The target is a helix-turn-helix transcriptional regulator from Streptomyces.

Target sequence: MSPSLLSQRDAAAVCGVSRSTIRRRRDAGRFPNAVQDGVLGWLIPEDDLRAAGLQLSRSAVPAGRIEAD

Starting nanobody, numbered sequentially along the chain: QVQLQESGGGLVQAGGSLRLSCAASGRTSNIFAMGWFRQAPGKEREFVAAILWSYGSTYDADSVKGRFAISRDNAKNTVYLQMNSLKPEDTAVYYCAAADISRITGNSDGFGYWGQGTQVTVSS

This is the structural model for those sequences.
């Protein structure tokens, strides 16, 4: 029920790619349901990452602070 | 539809600490983040800190970085703001807020649910 939205940093970590890679793919339209929050920056649905062919590993995401995008 | 209940504010000496709490209830299914904002007299409300629900990642404003820490209780829809090394400049009404994904349109933000505010006063 609750949306599974990831920051670009978390998306990069979960997918094992750089934050630049996530940003470039978002700019190219690969994450059609990504939203830009005025306070929190870009947020990407987990399902969009999978639909774009990225492999996700929840165990790879360390808890941590994220700077606003 | 979502109610936010704040607690923990008060008067504290500079250098001291406070911990704010906020509990969310109601229809929380579209809530993707909770956070804290503050407003000092005569100033605009400003962002302080937020936490994402999915992976628990946190954000904080530069003015509080290293001094404040947001956290949550996963079993309860509750967030906490630990405020350390408090300064007189931190004096403000602190508002809990919850972000709903259905409220993000264009460049607006999803923070649409707000608590009543709790006063934090830091004296020298």
């Amino acid at each position: 029920m609750s949306p599974s939205l990831l920051s670009q940093r978390d998306a990069a970590a979960v997918c094992g790619v750089s934050r630049s890679t996530i940003r470039r793919r978002r700019d190219a339209g690969r994450f059609p349901n990504a939203v830009q929050d005025g306070v929190l920056g870009w947020l990407i649905p987990e399902d969009d990452l999978r639909a774009a062919g990225l492999q996700l590993s929840r165990s790879a995401v360390p808890a941590g602070r994220i700077e606003a995008d | 539809q979502v109610q936010l209940q704040e607690s923990g504010g008060g008067l504290v000496q500079a250098g001291g600490s406070l911990r704010l709490s906020c509990a969310a209830s109601g229809r929380t299914s579209n809530i993707f983040a909770m956070g804290w904002f503050r407003q000092a007299p005569g100033k605009e409300r400003e962002f302080v800190a937020a936490i994402l629900w999915s992976y628990g990642s946190t954000y904080d404003a530069d003015s509080v970085k290293g001094r404040f820490a947001i956290s949550r209780d996963n079993a309860k829809n509750t967030v906490y703001l630990q405020m350390n090394s408090l300064k007189p400049e931190d004096t403000a009404v602190y508002y809990c807020a919850a972000a709903d994904i259905s409220r993000i349109t264009g460049n607006s933000d999803g923070f649409g649910y707000w608590g009543q505010g709790t006063q934090v006063t830091v004296s020298s």

All structures and effects on binding described here are computed, not measured.

## Mutant 1: I104L

I104L, in CDR3, is predicted to leave binding essentially unchanged. Isoleucine and leucine both rest against target strand residues V35 and D37, so this patch seems indifferent to where the side chain branches. The starting design is kept.

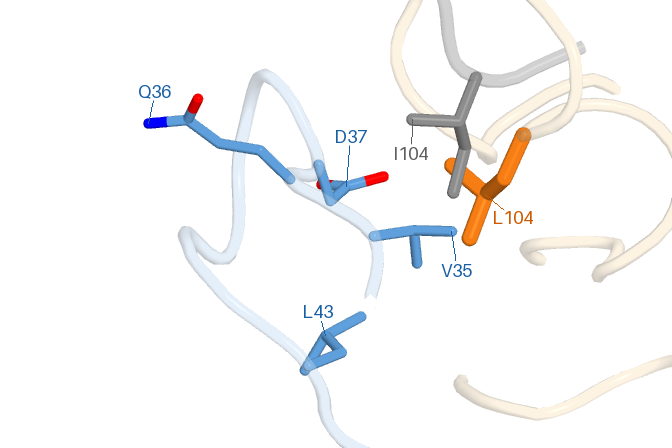
I104L beside target V35 and D37, with the old side chain in gray, the new one in orange and target residues in blue. Each close-up shows one of several predicted models, with close polar atoms joined by dashes; some don't hold up in repeat predictions, and the text doesn't count them.

## Mutant 2: S57T/D109Y

S57T/D109Y is predicted to bind worse than the start and is dropped. In CDR2, threonine preserves serine's hydrogen bond to target D10. In CDR3, D109 lies against target G38 and V39, whereas the larger tyrosine meets V35, D37 and L43. Binder S108 and G110 lose their backbone hydrogen bonds to target G38 and D37. A disturbed CDR3 may be the cost, though neither substitution is tested alone.

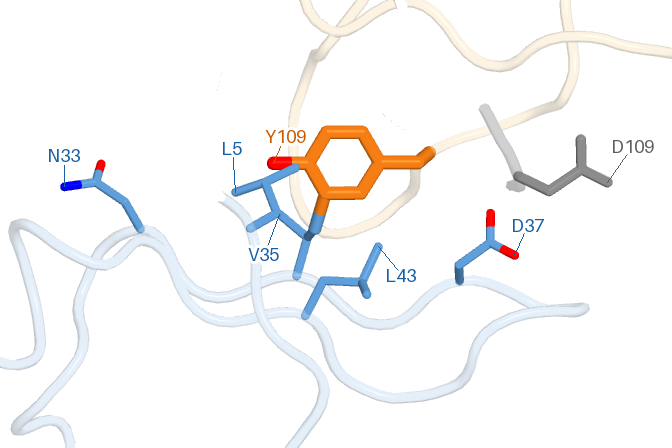
D109Y near target V35, D37 and L43, with the old binder laid onto the new pose.

## Mutant 3: N30S/F32Y

The CDR1 pair N30S/F32Y is predicted to improve binding. Position 30 only grazes target P3 with either residue. Y32 retains the ring's contacts with target P3, L5 and L43, and its hydroxyl adds a hydrogen bond to target D37, while binder I101 loses contact with target L5. The added bond is a plausible explanation, but the gain belongs to the pair. This becomes the best design so far.

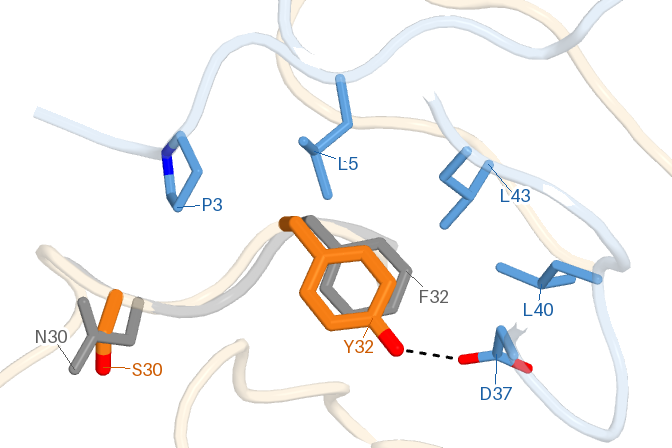
N30S and F32Y with target P3, L5, D37 and L43.

## Mutant 4: Y55Q

Y55Q, in CDR2, is predicted to impair binding and is not kept. Tyrosine contacts target L6, V14, E46 and R58 and hydrogen-bonds to E46. Glutamine reaches only L6, and is probably too polar and too small to cover this partly hydrophobic patch.

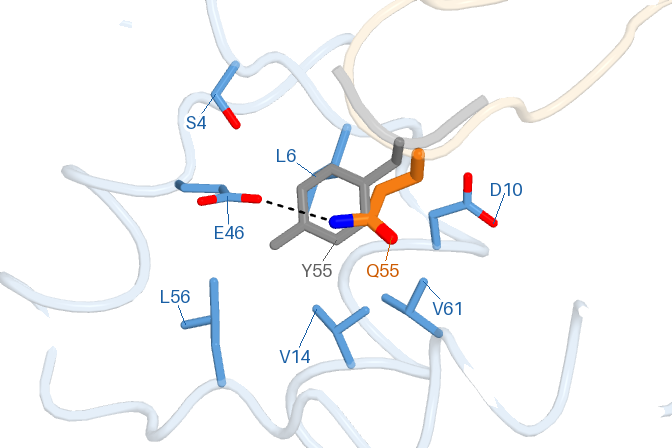
Y55Q with target L6, V14 and E46.

## Mutant 5: Y32R/N107K

With Y32R/N107K, the nanobody is predicted to bind far worse, and the pair is discarded. No reliable pose emerges, so the new contacts are unknown. N107 in CDR3 only brushes target G38, whereas Y32 sits against target P3, L5 and L43 and bonds to D37. Exchanging that ring for a flexible, charged chain is the likelier problem, although the lysine may contribute.

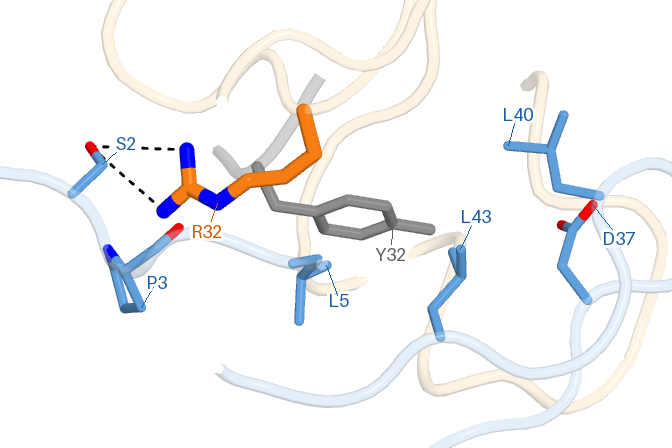
Y32R with target P3, L5, D37 and L43.

## Mutant 6: S108I

S108I is predicted to bind about as well as the best design so far, which stays in place. This CDR3 serine skims target Q36, D37 and G38. Isoleucine makes a backbone-to-backbone hydrogen bond with G38, but its hydrophobic side chain appears to find no useful partner.

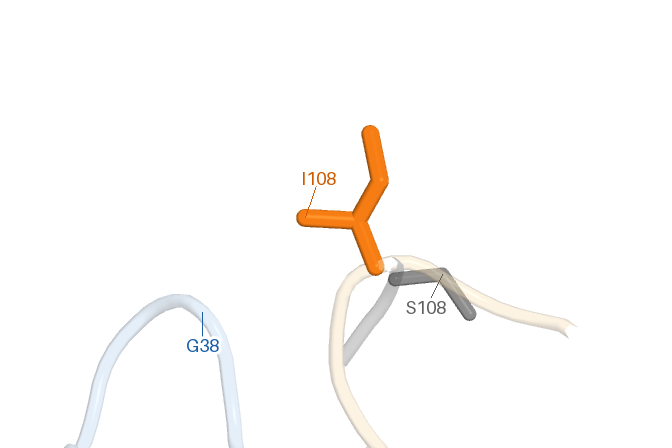
S108I beside target G38.

## Mutant 7: Y55M

Y55M is predicted to bind better and becomes the best design so far. Methionine gives up tyrosine's contacts with target E46 and R58, keeps L6 and V14, and adds D10 and V61. Nearby, binder S54 trades a hydrogen bond to target S4 for one to the L5 backbone, and binder S57 and T58 gain bonds to the backbone of target G64.

Glutamine is also flexible, so flexibility alone is an unlikely explanation. A chain that is both pliable and nonpolar may fit the patch while letting CDR2 settle against the target.

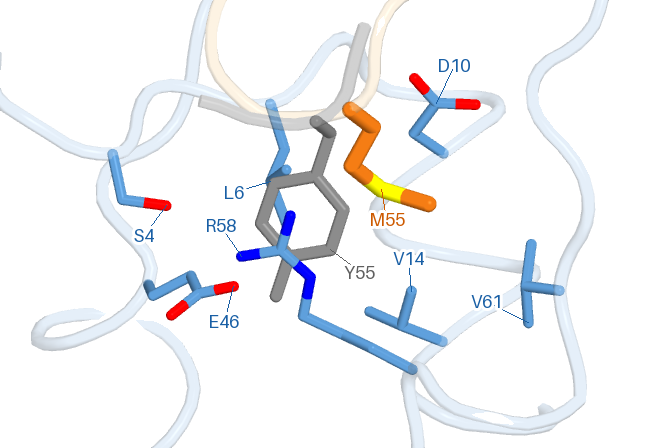
Y55M among target L6, D10, V14 and V61.

## Mutant 8: S54P/M55F

S54P/M55F is predicted to impair binding and is set aside. Proline still touches target S4, but serine's hydrogen bonds with target L5 and R58 are gone. Phenylalanine keeps target L6 and exchanges D10, V14 and V61 for E46 and R58. Binder S57 and T58 lose their bonds to target G64, and new contacts, including a salt bridge from binder R19 to target E67, do not appear to compensate. Either ring could be upsetting the fit of CDR2.

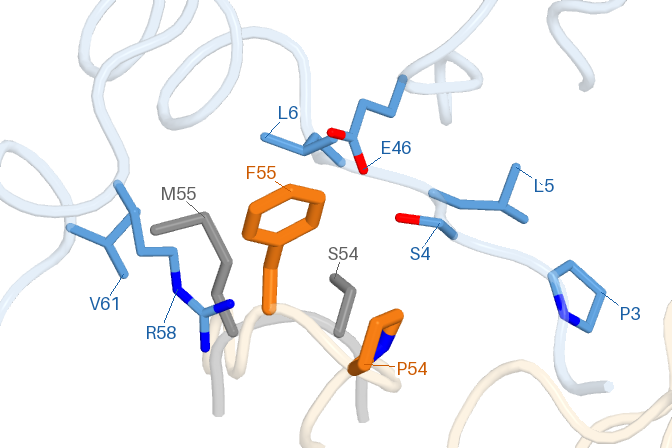
S54P and M55F with target S4, L6, E46 and R58.

## Mutant 9: F111P

The CDR3 mutant F111P is predicted to bind far worse, so phenylalanine stays. Its ring lies against target loop residues V39 and L40, while proline makes no lasting contact. Binder S57 and T58 also lose contacts with target I66. Proline removes hydrophobic surface and restricts the backbone, and both effects may matter.

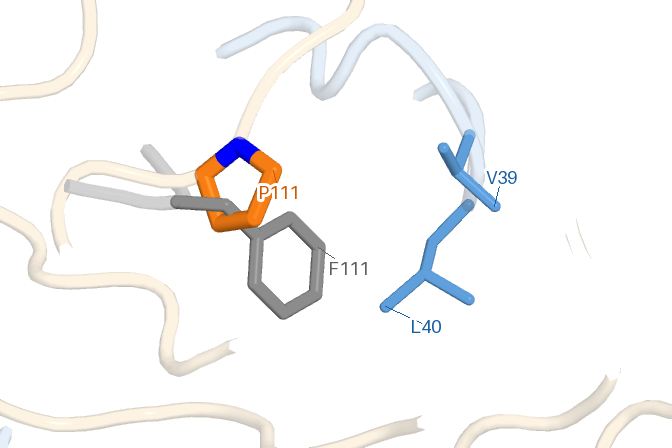
F111P beside target V39 and L40.

## Mutant 10: S57G

S57G is predicted to impair binding and is dropped. Serine hydrogen-bonds to target D10 and the G64 backbone and rests against I66, whereas glycine hardly reaches D10. Binder S54 also loses its bonds to target L5 and R58. The missing hydroxyl or a looser loop could explain the result.

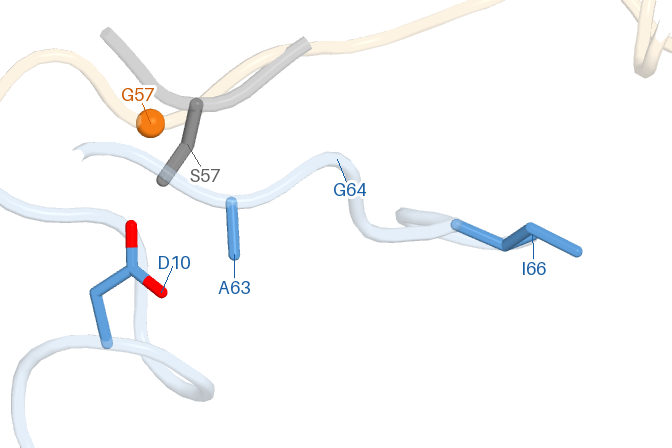
S57G with target D10, G64 and I66.

## Mutant 11: S57A

S57A is also predicted to bind worse, and serine is retained. Alanine makes neither of serine's hydrogen bonds and only grazes target D10, while binder T58 loses its backbone bonds to target G64 and I66. Since alanine lacks glycine's unusual flexibility, the two results together point to the lost hydroxyl.

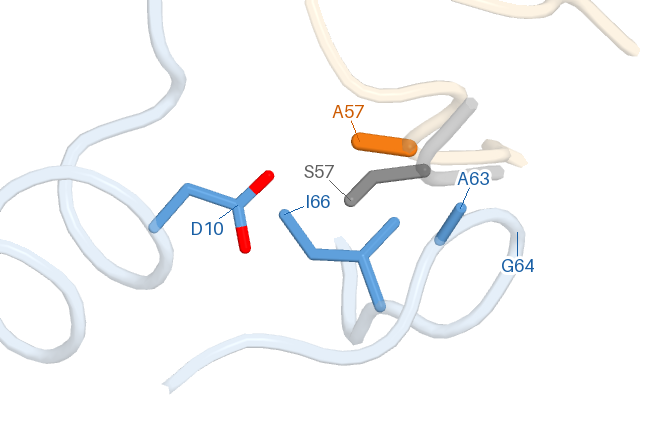
S57A with target D10, G64 and I66.

## Mutant 12: M55F/T58D

Together, M55F/T58D are predicted to impair binding, and neither is kept. Phenylalanine again contacts target L6, E46 and R58, leaving D10, V14 and V61. T58 pairs its backbone with target G64 and I66, but aspartate only skims that stretch. Both mutants containing F55 fare worse, yet each has a second substitution, so its own effect remains uncertain.

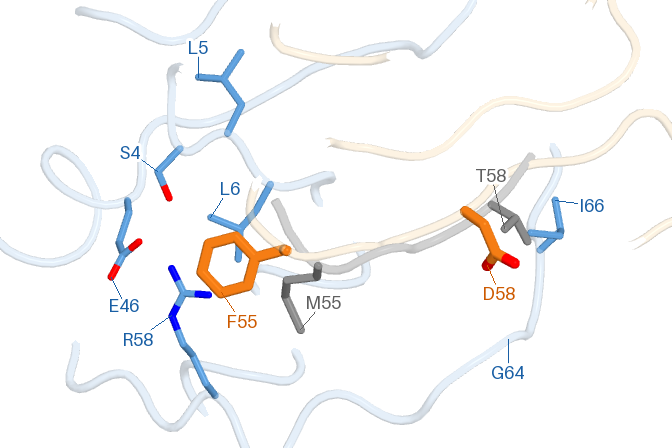
M55F and T58D with target L6, E46, G64 and I66.

## Mutant 13: G56R

G56R, in CDR2, is predicted to bind worse and is not carried forward. Glycine lightly touches target A63. Arginine finds no stable partner, and binder S57 loses its bond to target G64. The loop may need glycine's small size or backbone freedom here.

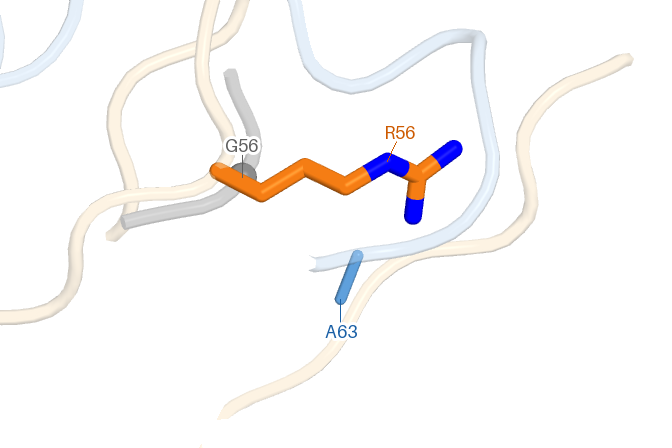
G56R near target A63.

## Mutant 14: L52M/F111Y

L52M/F111Y is predicted to impair binding severely and is discarded. In CDR2, methionine keeps leucine's contacts with target S7 and L43 and adds L6 and L40. In CDR3, tyrosine holds target V39 but loses L40. Binder S54 loses its packing against target S4, and binder S57 its contacts with target G64 and I66. Wider contact at one position thus comes with losses elsewhere, and the two substitutions' effects cannot be separated.

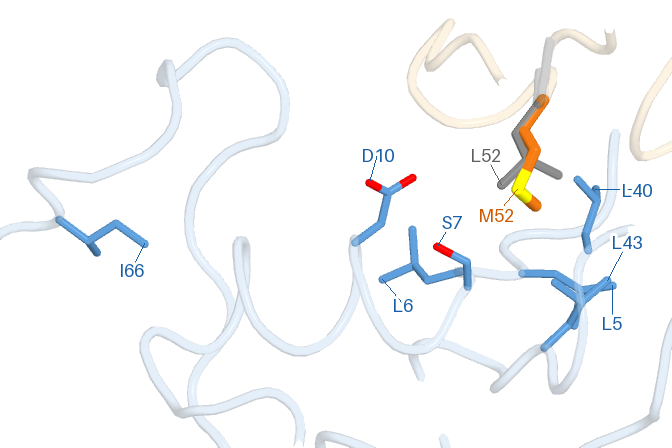
L52M among target L6, S7, L40 and L43.

## Mutant 15: T58A/G110K

T58A/G110K is predicted to bind worse, leaving the best design so far unchanged. A58 keeps the backbone bond to target I66 but not the one to G64. In CDR3, K110 lies against target D37 without glycine's backbone hydrogen bond to it. Bonds from binder Y32 to target D37 and from binder S108 to target G38 also disappear. Lysine may crowd this site despite its complementary charge, though T58A could share the cost.

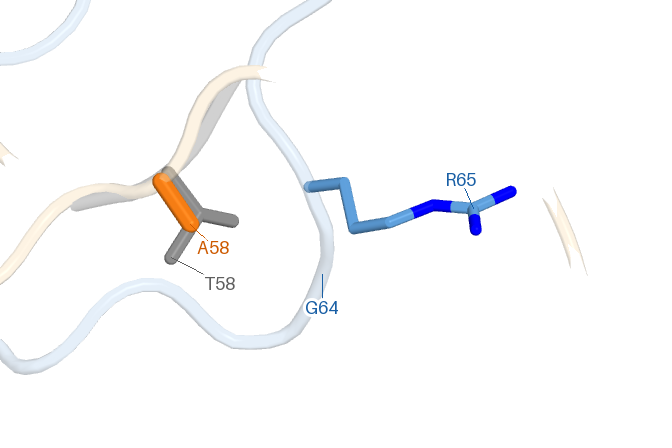
T58A beside target G64 and R65.

## Mutant 16: S54Y/F111W

S54Y/F111W is predicted to improve binding and becomes the best design so far. Y54 gives up serine's bonds with target L5 and R58, but spans S4, L6 and E46 and hydrogen-bonds to E46. W111 keeps target L40, leaves V39 and gains a hydrogen bond to D37, against which binder Y32 now also packs.

Binder S57, Y59 and S108 lose bonds to the target backbone. Each new ring combines nonpolar contact with a bond to an acidic residue, which may outweigh those losses, but neither can be credited alone.

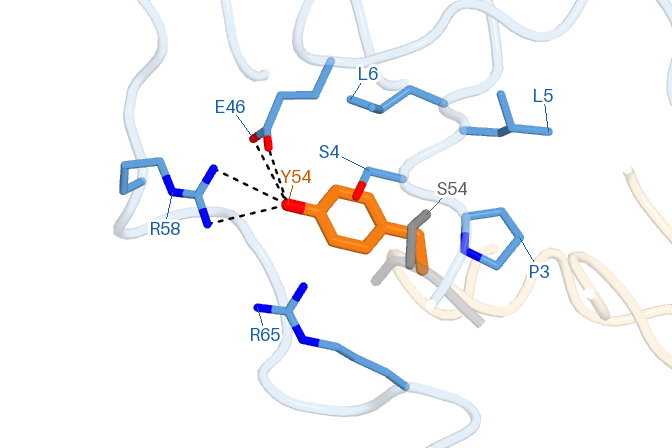
S54Y with target S4, L6 and E46.

## Mutant 17: W53S/Y54S

W53S/Y54S is predicted to bind worse and is dropped. Serine at 54 regains its bond to the target L5 backbone but loses L6 and E46, and the pose shifts. Position 53 has no persistent target contact with either residue. The result fits a useful role for Y54, although W53 might also support the shape of CDR2.

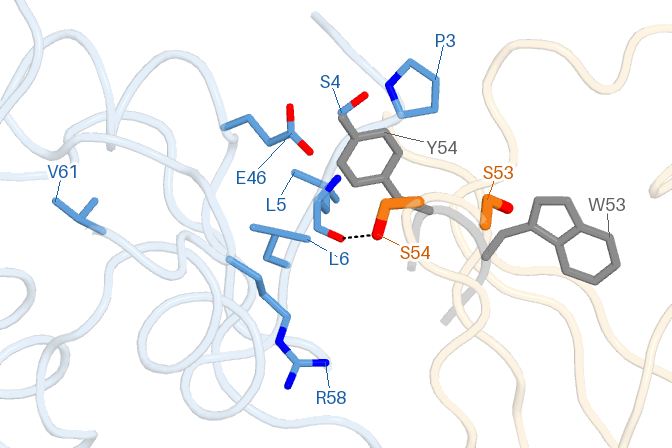
W53S and Y54S with target S4, L5, L6 and E46.

## Mutant 18: I31S

The CDR1 substitution I31S is predicted to impair binding and is not kept. Isoleucine only brushes target P3, and serine brushes S2 and P3, so local contacts do not explain the outcome. The pose shifts and binder W111 loses target L40, even as binder T58 and Y59 gain bonds to target R9 and S7. I31 may help position the loops indirectly.

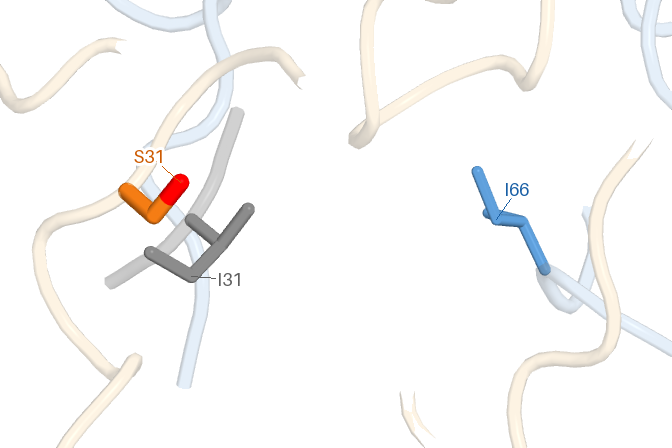
I31S with target I66.

## Mutant 19: Y54W/I104P

Y54W/I104P is predicted to bind worse and is set aside. Tryptophan keeps target S4 and L6 and reaches R58, but loses the contact and hydrogen bond with E46. Proline gives up I104's hold on target V35 and D37, and the pose shifts. Either loss could account for the result.

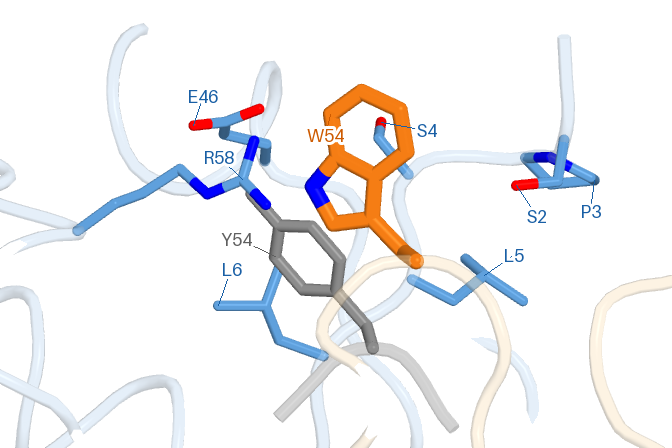
Y54W with target S4, L6, E46 and R58.

## The final design

The best design overall is mutant 16, which carries N30S/F32Y/S54Y/Y55M/F111W. It is predicted to bind far better than the starting nanobody, and its interface is modelled with confidence.

Final sequence: QVQLQESGGGLVQAGGSLRLSCAASGRTSSIYAMGWFRQAPGKEREFVAAILWYMGSTYDADSVKGRFAISRDNAKNTVYLQMNSLKPEDTAVYYCAAADISRITGNSDGWGYWGQGTQVTVSS

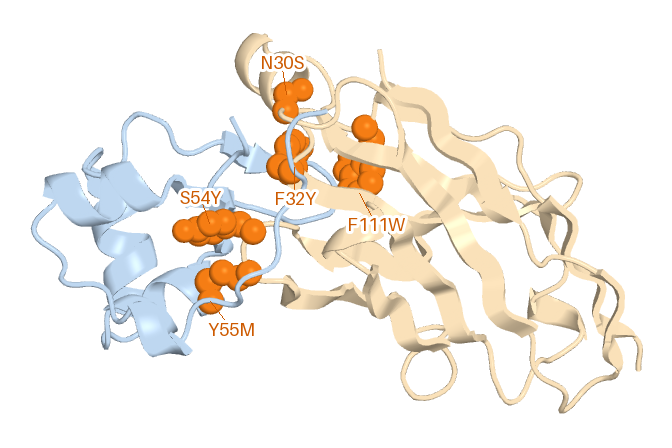
The final complex, with the target in pale blue, the binder in pale orange and the side chains that differ from the start as orange spheres.

## What this target wants from a binder

The predictions favor aromatic side chains that cover nonpolar surface while donating a hydrogen bond to a nearby acid. Binder Y32 covers target P3, L5 and L43 and bonds to D37. Binder W111 meets target L40 and also bonds to D37, while binder Y54 lies over target S4 and L6 and bonds to E46. Each arrives as part of a pair, so its individual value is inferred.

Single substitutions in CDR2 give firmer guidance. They favor a flexible, nonpolar methionine at 55 against target L6, V14 and V61, glycine over arginine at 56, and a serine hydroxyl at 57 for target D10.

Further packing comes from binder L52 on target L6 and L43, binder Y59 on target L40, binder I101 on target P3 and L5, and framework F37 and F47 on target V39. At binder position 104, isoleucine and leucine serve about equally against target V35 and D37.

In the binder, the predictions argue against glutamine at 55, removing the hydroxyl at 57, serine at 31 and especially proline at 111. Paired substitutions suggest, less firmly, avoiding proline at 54 or 104, phenylalanine at 55, tyrosine at 109, and charged residues at 32, 58 or 110. The combination L52M/F111Y is strongly disfavored despite its conservative chemistry.